# Mutating a minibinder against a Fromanvirus DUF6378 domain-containing protein

Target sequence: MTTSTKETTMSESILEEAQRLIHGERNKNYGHPRENFADIAALYSGYLGQPISDIDVANLMILMKIARVKGTGYHRDSFTDIAGYAGCVERIYEEPVPETMLVAGYVAPEQGTT

Starting binder: NKEEKREFLASVLIKLRDKGLINDPKILEMAENGTAEEVEKAAKRVSRKLLLKAAKEDPGHGPFIKLAIRLEDEDQ

Predicted complex (target, then binder):
Amino acid sequence: MTTSTKETTMSESILEEAQRLIHGERNKNYGHPRENFADIAALYSGYLGQPISDIDVANLMILMKIARVKGTGYHRDSFTDIAGYAGCVERIYEEPVPETMLVAGYVAPEQGTT
Amino acid sequence: NKEEKREFLASVLIKLRDKGLINDPKILEMAENGTAEEVEKAAKRVSRKLLLKAAKEDPGHGPFIKLAIRLEDEDQ
């Protein structure tokens, strides 16, 4: 029955999918990006011997997705991930920082200047 | 500055311990009393082990983590 082979119409843009993932499925599975990326940032800092921040982690992940696309061509999930990491940066900069993180030594990222 | 780097990496080890990512009680001893070289070596070894574990558990990031480690393998 070939009518069932019609690809499910994509009702969701890359941006809509990324928004849904970073506030739902990824948040449920990985927690807040400050916490999730903090662990990875600490590991990279220990491995490389220099400070790596949660923002650095997000930027590095974006660069890795760009490199994948350069090497193997378009993959939708690579750009969904790029948009998702950009959304994580927004969450890190703009959502309130819990007092417990500040006491533990979390340093909020420097605000940009225009 | 060698002492600043030691203090930073010692704080990374303590942070990893506090997060439950490492449980070795000698980590606090190393962080407090280790030389800069000892602390750096411990931080790199522990962090490499945990990064490899994370790469296995997260297929979206795993290949890039493994590649970075292969380029640095035998840094010791």
């Amino acid at each position: 029955m070939t009518t069932s082979t019609k690809e499910t119409t994509m009702s969701e843009s890359i941006l809509e999918e990324a928004q849904r993932l970073i506030h739902g499925e990824r948040n449920k599975n990985y927690g807040h990006p400050r916490e999730n990326f903090a662990d990875i940032a600490a590991l990279y800092s220990g491995y490389l011997g220099q400070p790596i921040s949660d923002i650095d982690v997000a930027n590095l992940m974006i660069l890795m997705k760009i490199a994948r696309v350069k090497g193997t061509g378009y993959h939708r999930d690579s750009f969904t991930d790029i948009a998702g990491y950009a959304g994580c940066v927004e969450r890190i900069y703009e959502e309130p920082v819990p007092e417990t993180m500040l006491v533990a030594g979390y340093v909020a990222p420097e605000q940009g200047t225009t | 500055n060698k002492e600043e780097k030691r203090e930073f990496l010692a704080s990374v080890l303590i942070k990893l311990r506090d997060k439950g990512l490492i449980n070795d009680p000698k980590i606090l001893e190393m962080a407090e009393n280790g030389t800069a070289e000892e602390v750096e070596k411990a931080a790199k070894r522990v962090s490499r082990k945990l990064l490899l574990k994370a790469a296995k558990e997260d297929p979206g990031h795993g290949p890039f983590i493994k590649l970075a480690i292969r380029l640095e393998d035998e840094d010791q």

All structures and binding outcomes here are computed predictions, and none comes from an experiment.

## Trial 1

What do L21Y, in a binder loop, and A43Y, in helix 3, do to the starting design?

They bring a large predicted loss, so the start remains the parent sequence, the best design so far. Binder Leu21 grazes target Asp39, and binder Ala43 rests against target Gly46. The variant cannot be placed reliably, perhaps because tyrosine crowds the close approach that alanine allows.

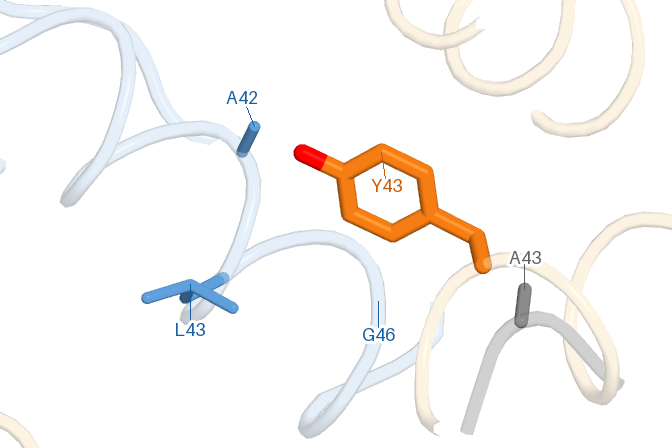
A43Y beside target Ala42, Leu43 and Gly46, with the old side chain gray, the new one orange and target residues blue. In every panel, a dashed line is a polar contact in that particular model; some don't hold up in repeat predictions, and the text doesn't count them.

## Trial 2

How do K19R in helix 1 and H61E in helix 4 fare?

Predicted binding is stronger, and both are kept. Binder Lys19 forms a salt bridge with target Asp39; arginine's broader charged group also reaches target Glu35. Binder Glu61, like the histidine, contacts target Met61 and hydrogen-bonds to Tyr85. The added bridge may explain the gain, though neither mutation is tested alone.

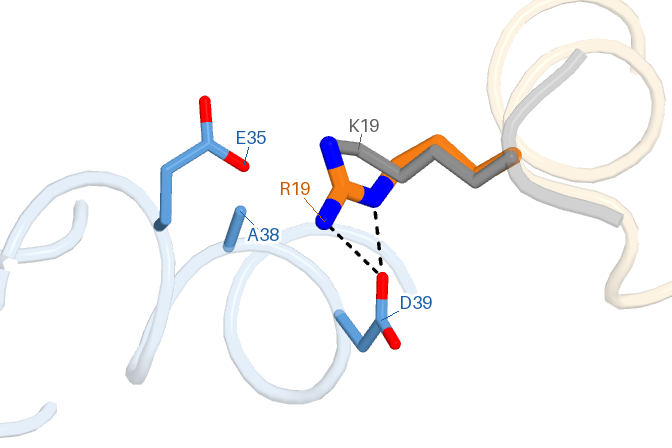
K19R with target Glu35, Ala38 and Asp39.

## Trial 3

What happens when helix 1 receives F8Y and L16Y?

The calculation strongly disfavors the pair, which is dropped. In the parent sequence, Phe8 lies against target Ser45, Gln50 and Pro51, and Leu16 against target Ala42 and Leu43. With no dependable model of the new complex, contacts cannot show which tyrosine is responsible.

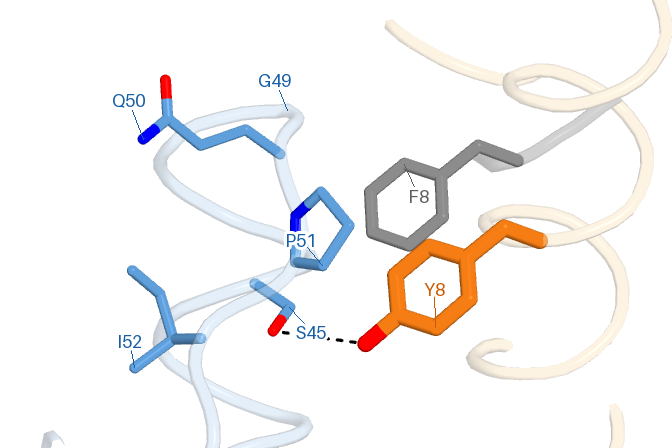
F8Y with target Ser45, Gln50 and Pro51.

## Trial 4

What follows from L16A in helix 1 and E61Q in helix 4?

The variant is predicted to bind worse and is set aside. Binder Ala16 gives up leucine's contacts with target Ala42 and Leu43. Binder Gln61 only brushes target Met61 and loses the hydrogen bond to Tyr85. The binder also shifts, so lost packing, lost charge and repositioning could all contribute.

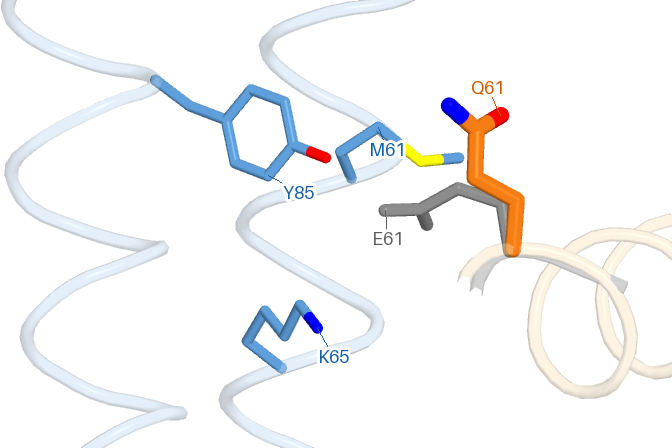
E61Q with target Met61, Lys65 and Tyr85.

## Trial 5

How does L16Y in helix 1 perform alongside D73V in helix 4?

Predicted binding is much weaker, and neither is kept. Binder Tyr16 still meets target Ala42 and Leu43, even hydrogen-bonding to the Ala42 backbone. Valine, however, cannot replace the hydrogen bond from binder Asp73 to target Tyr47, and binder Arg19 loses target Glu35. These polar losses may outweigh the new bond.

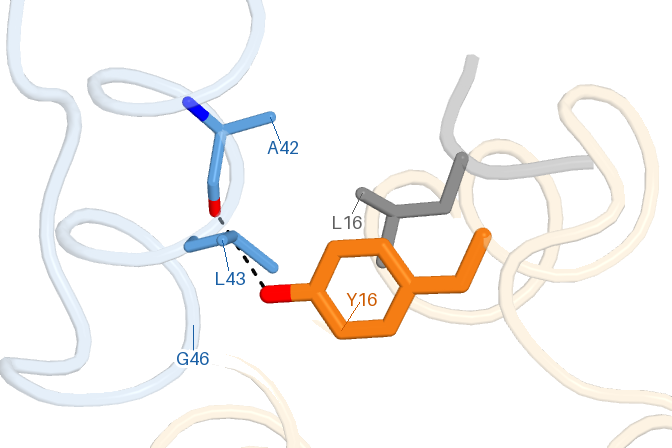
L16Y with target Ala42, Leu43 and Gly46.

## Trial 6

What is the effect of S47M and L51I, both in helix 3?

They are expected to hurt badly, so the parent sequence stands. Binder Ser47 hydrogen-bonds to the backbone of target Leu43, while binder Leu51 nestles against target Leu43, Tyr44 and Tyr47. No trustworthy arrangement emerges for the variant. Long methionine or beta-branched isoleucine may fit poorly between closely spaced helices.

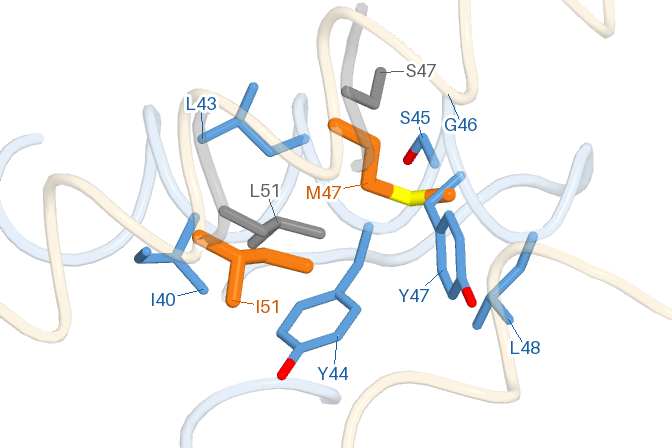
S47M and L51I laid onto the earlier design's pose, with target Leu43, Tyr44, Gly46 and Tyr47.

## Trial 7

Where do L9H in helix 1 and L51E in helix 3 lead?

The result is a large predicted loss, and both are discarded. Binder Leu9 normally touches target Gly49, and binder Leu51 covers target Leu43, Tyr44 and Tyr47. The variant's placement is uncertain, but burying a charged glutamate on that hydrophobic patch would plausibly be costly.

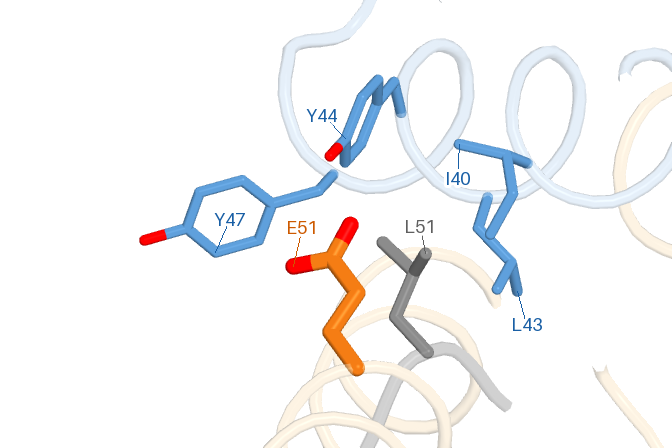
L51E with target Ile40, Leu43, Tyr44 and Tyr47.

## Trial 8

How does the binder respond to L16M and R19K in helix 1?

It is predicted to bind worse, leaving the parent sequence unchanged. Binder Met16 keeps target Leu43 but not Ala42, and binder Lys19 bridges to target Asp39 but not Glu35. Both substitutions are chemically conservative, yet each gives up an interaction that may matter.

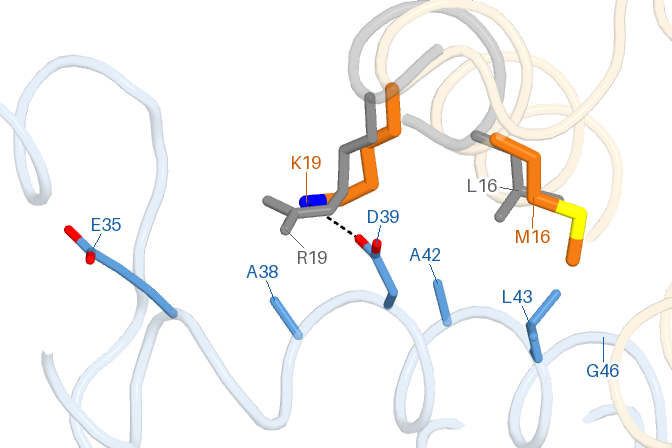
R19K and L16M with target Glu35, Asp39, Ala42 and Leu43.

## Trial 9

What comes of G60D, in the loop before helix 4, and A68I, within that helix?

The calculation favors them, and both enter the parent sequence. Binder Asp60 lightly touches target Lys65 and Arg68, where glycine has no lasting contact. Binder Ile68 puts a larger hydrophobic group against target Tyr44. Complementary charge or fuller packing may offset the loss of binder Ser47's hydrogen bond to target Leu43.

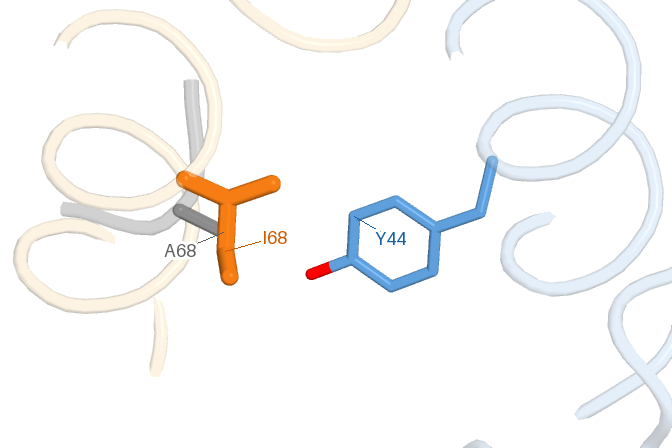
A68I with target Tyr44.

## Trial 10

What do F8I in helix 1 and I69H in helix 4 do?

Predicted binding is far weaker, and the pair is dropped. The mutations remove the aromatic ring lying on target Ser45, Gln50 and Pro51, and the aliphatic side chain against target Tyr47. Either could matter, but the new complex is too uncertain to tell.

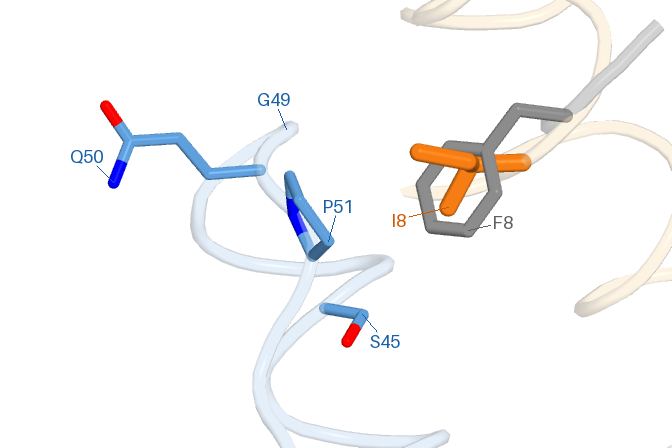
F8I with target Ser45, Gln50 and Pro51.

## Trial 11

How does the loop reversion D60G fare with I69S in helix 4?

This combination is expected to hurt and is not kept. Binder Gly60 no longer reaches target Lys65 or Arg68, and small, polar Ser69 loses both the packing and the backbone hydrogen bond with target Tyr47. Binder position 69 may prefer hydrophobic bulk, although the reversion clouds that reading.

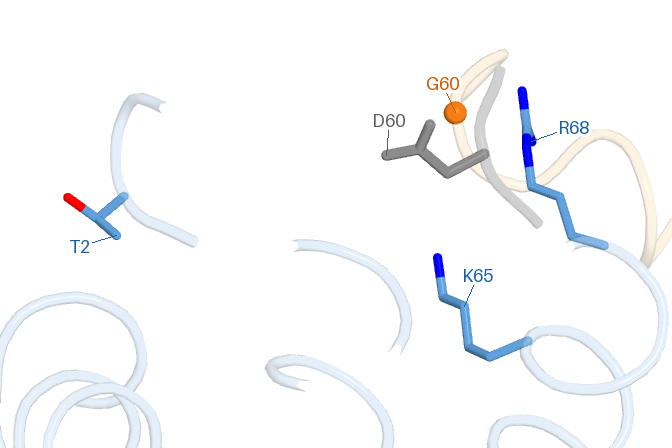
D60G with target Thr2, Lys65 and Arg68.

## Trial 12

What if helix 1 carries K5G and R19P?

A large predicted loss follows, and the parent sequence stays. Binder Gly5 loses contact with target Gly49, and binder Pro19 cannot form arginine's salt bridges to target Glu35 and Asp39. Glycine and proline also tend to destabilize helices, which may be why binder Phe8 and Leu9 lose contacts too.

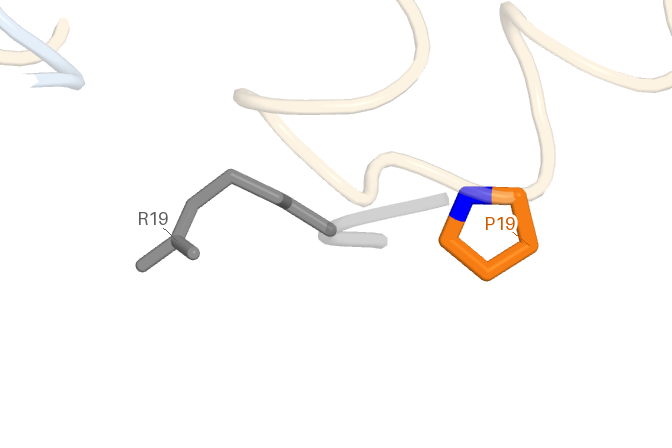
R19P, with the old binder laid onto the new pose and no target residue near enough to draw.

## Trial 13

What results from R19K in helix 1 with E61Y in helix 4?

The pair is disfavored by the calculation and set aside. Binder Tyr61 retains target Met61 and adds Phe37, but binder Lys19 holds target Asp39 without reaching Glu35 or Ala38. Together with trial 8, this suggests a preference for arginine without isolating it.

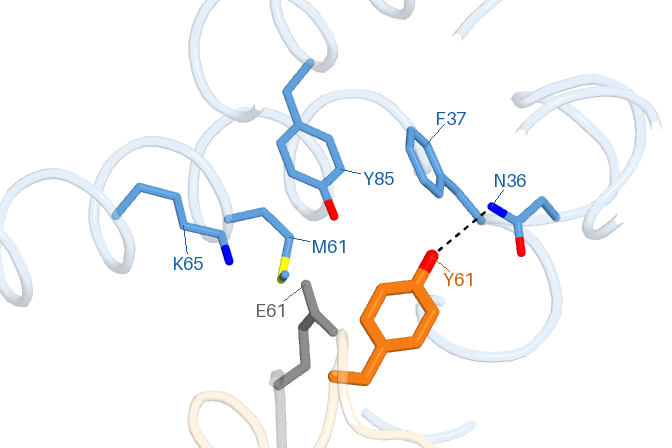
E61Y with target Phe37, Met61 and Tyr85.

## Trial 14

How do R48V in helix 3 and the loop mutation D60Y compare with the parent sequence?

The variant is predicted to bind far worse and is discarded. Binder Val48 still touches target Tyr47, and binder Tyr60 hydrogen-bonds to target Arg68. However, the binder shifts, losing its salt bridge to target Glu35 and the hydrogen bonds from its Lys44 and Ile69 to target Tyr47. The shift probably costs more than the new bond supplies.

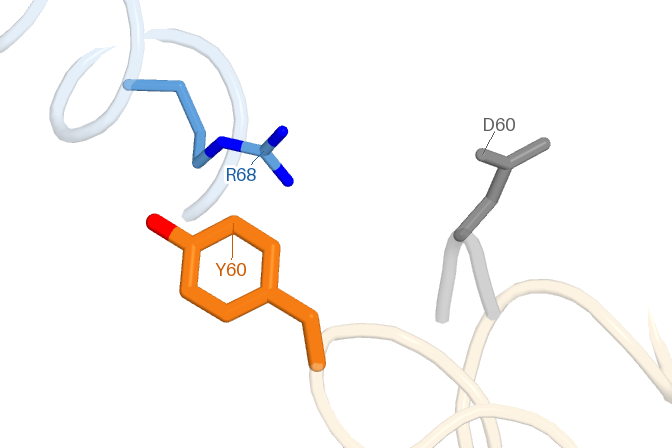
D60Y with target Arg68, the old binder laid onto the new pose.

## Trial 15

What happens with F8Y in helix 1 and E61Y in helix 4 together?

Predicted binding is weaker, so neither is retained. Binder Tyr8 preserves phenylalanine's contacts and adds a hydrogen bond to target Ser45, while binder Tyr61 lies against target Ile40 and Met61. These contacts do not explain the loss.

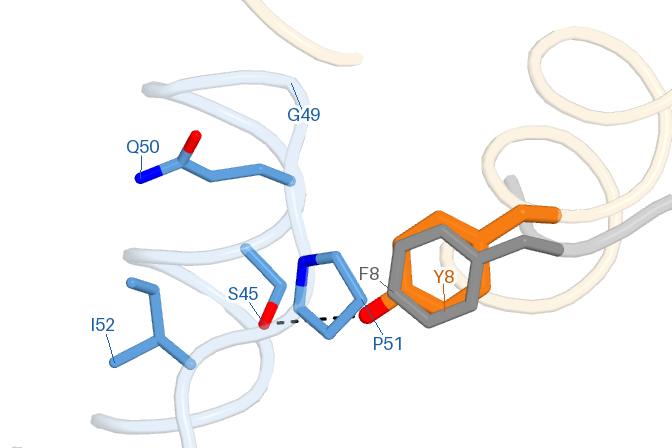
F8Y with target Ser45, Gln50 and Pro51.

## Trial 16

What is the effect of A54K in helix 3 and D73E in helix 4?

They give a predicted gain and are carried forward. Binder Ala54 has no persistent contact, whereas lysine hydrogen-bonds to target Asn36 and leans on Ile40, a pairing suited to its polar tip and aliphatic stem. Binder Glu73 preserves the hydrogen bond to target Tyr47. The added reach may help, but the mutations' contributions cannot be separated.

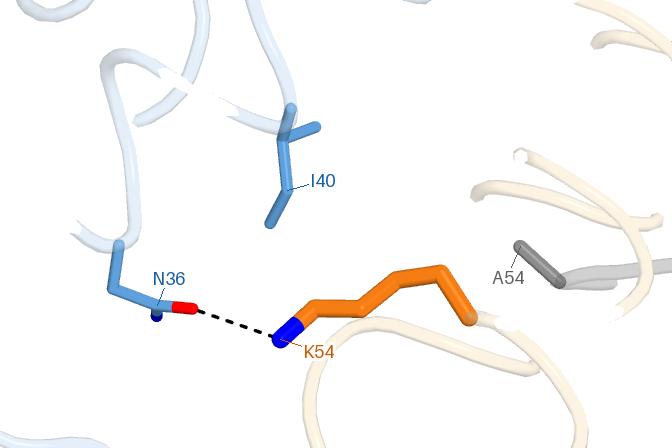
A54K with target Asn36 and Ile40.

## Trial 17

How do F64L and I68M in helix 4 fare?

Predicted binding is essentially unchanged, and the parent sequence is retained. Binder Leu64 covers target Leu60, Met61 and Met64, as phenylalanine does. Binder Met68 keeps target Tyr44 but loses Leu48. This surface appears to tolerate some variety in hydrophobic shape.

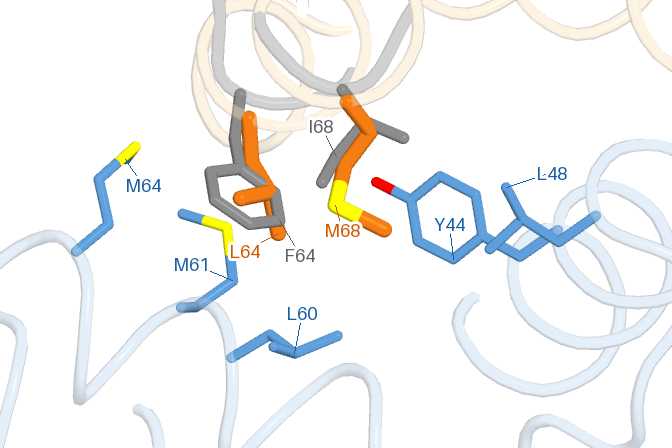
F64L and I68M with target Tyr44, Leu48, Leu60, Met61 and Met64.

## The final design and what the predictions favor

The best design carries K19R, A54K, G60D, H61E, A68I and D73E. It is predicted to bind far better than the start, with a confidently modelled interface.

Final binder: NKEEKREFLASVLIKLRDRGLINDPKILEMAENGTAEEVEKAAKRVSRKLLLKKAKEDPDEGPFIKLIIRLEEEDQ

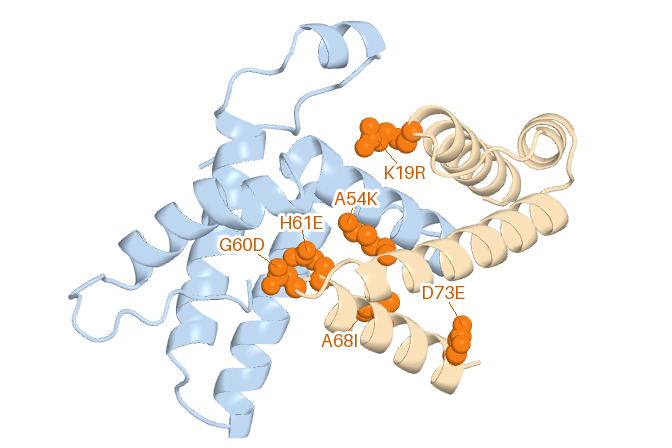
The final complex, with the target pale blue, the binder pale orange and side chains that differ from the start as orange spheres.

The predictions favor a closely fitted hydrophobic center around target Leu43, Tyr44, Gly46 and Tyr47. The binder supplies Leu16, Leu51, Ile68 and Ile69, with small residues at its positions 43 and 47. Binder Phe8 covers target Gln50 and Pro51, while phenylalanine or leucine at binder position 64 covers target Leu60, Met61 and Met64.

Around this center, they favor charged side chains with polar partners. In binder-to-target order, the final model pairs Arg19 with Asp39, Lys54 with Asn36, Asp60 with Thr2 and Tyr30, Glu61 with Arg26 and Tyr85, and Glu73 with Tyr47.

Because mutations come in pairs, single-position preferences remain inferences. On that basis, the predictions argue against bulk at binder positions 43 and 47, charge at 51, polar residues at 69, replacing Leu16, and glycine or proline within helix 1.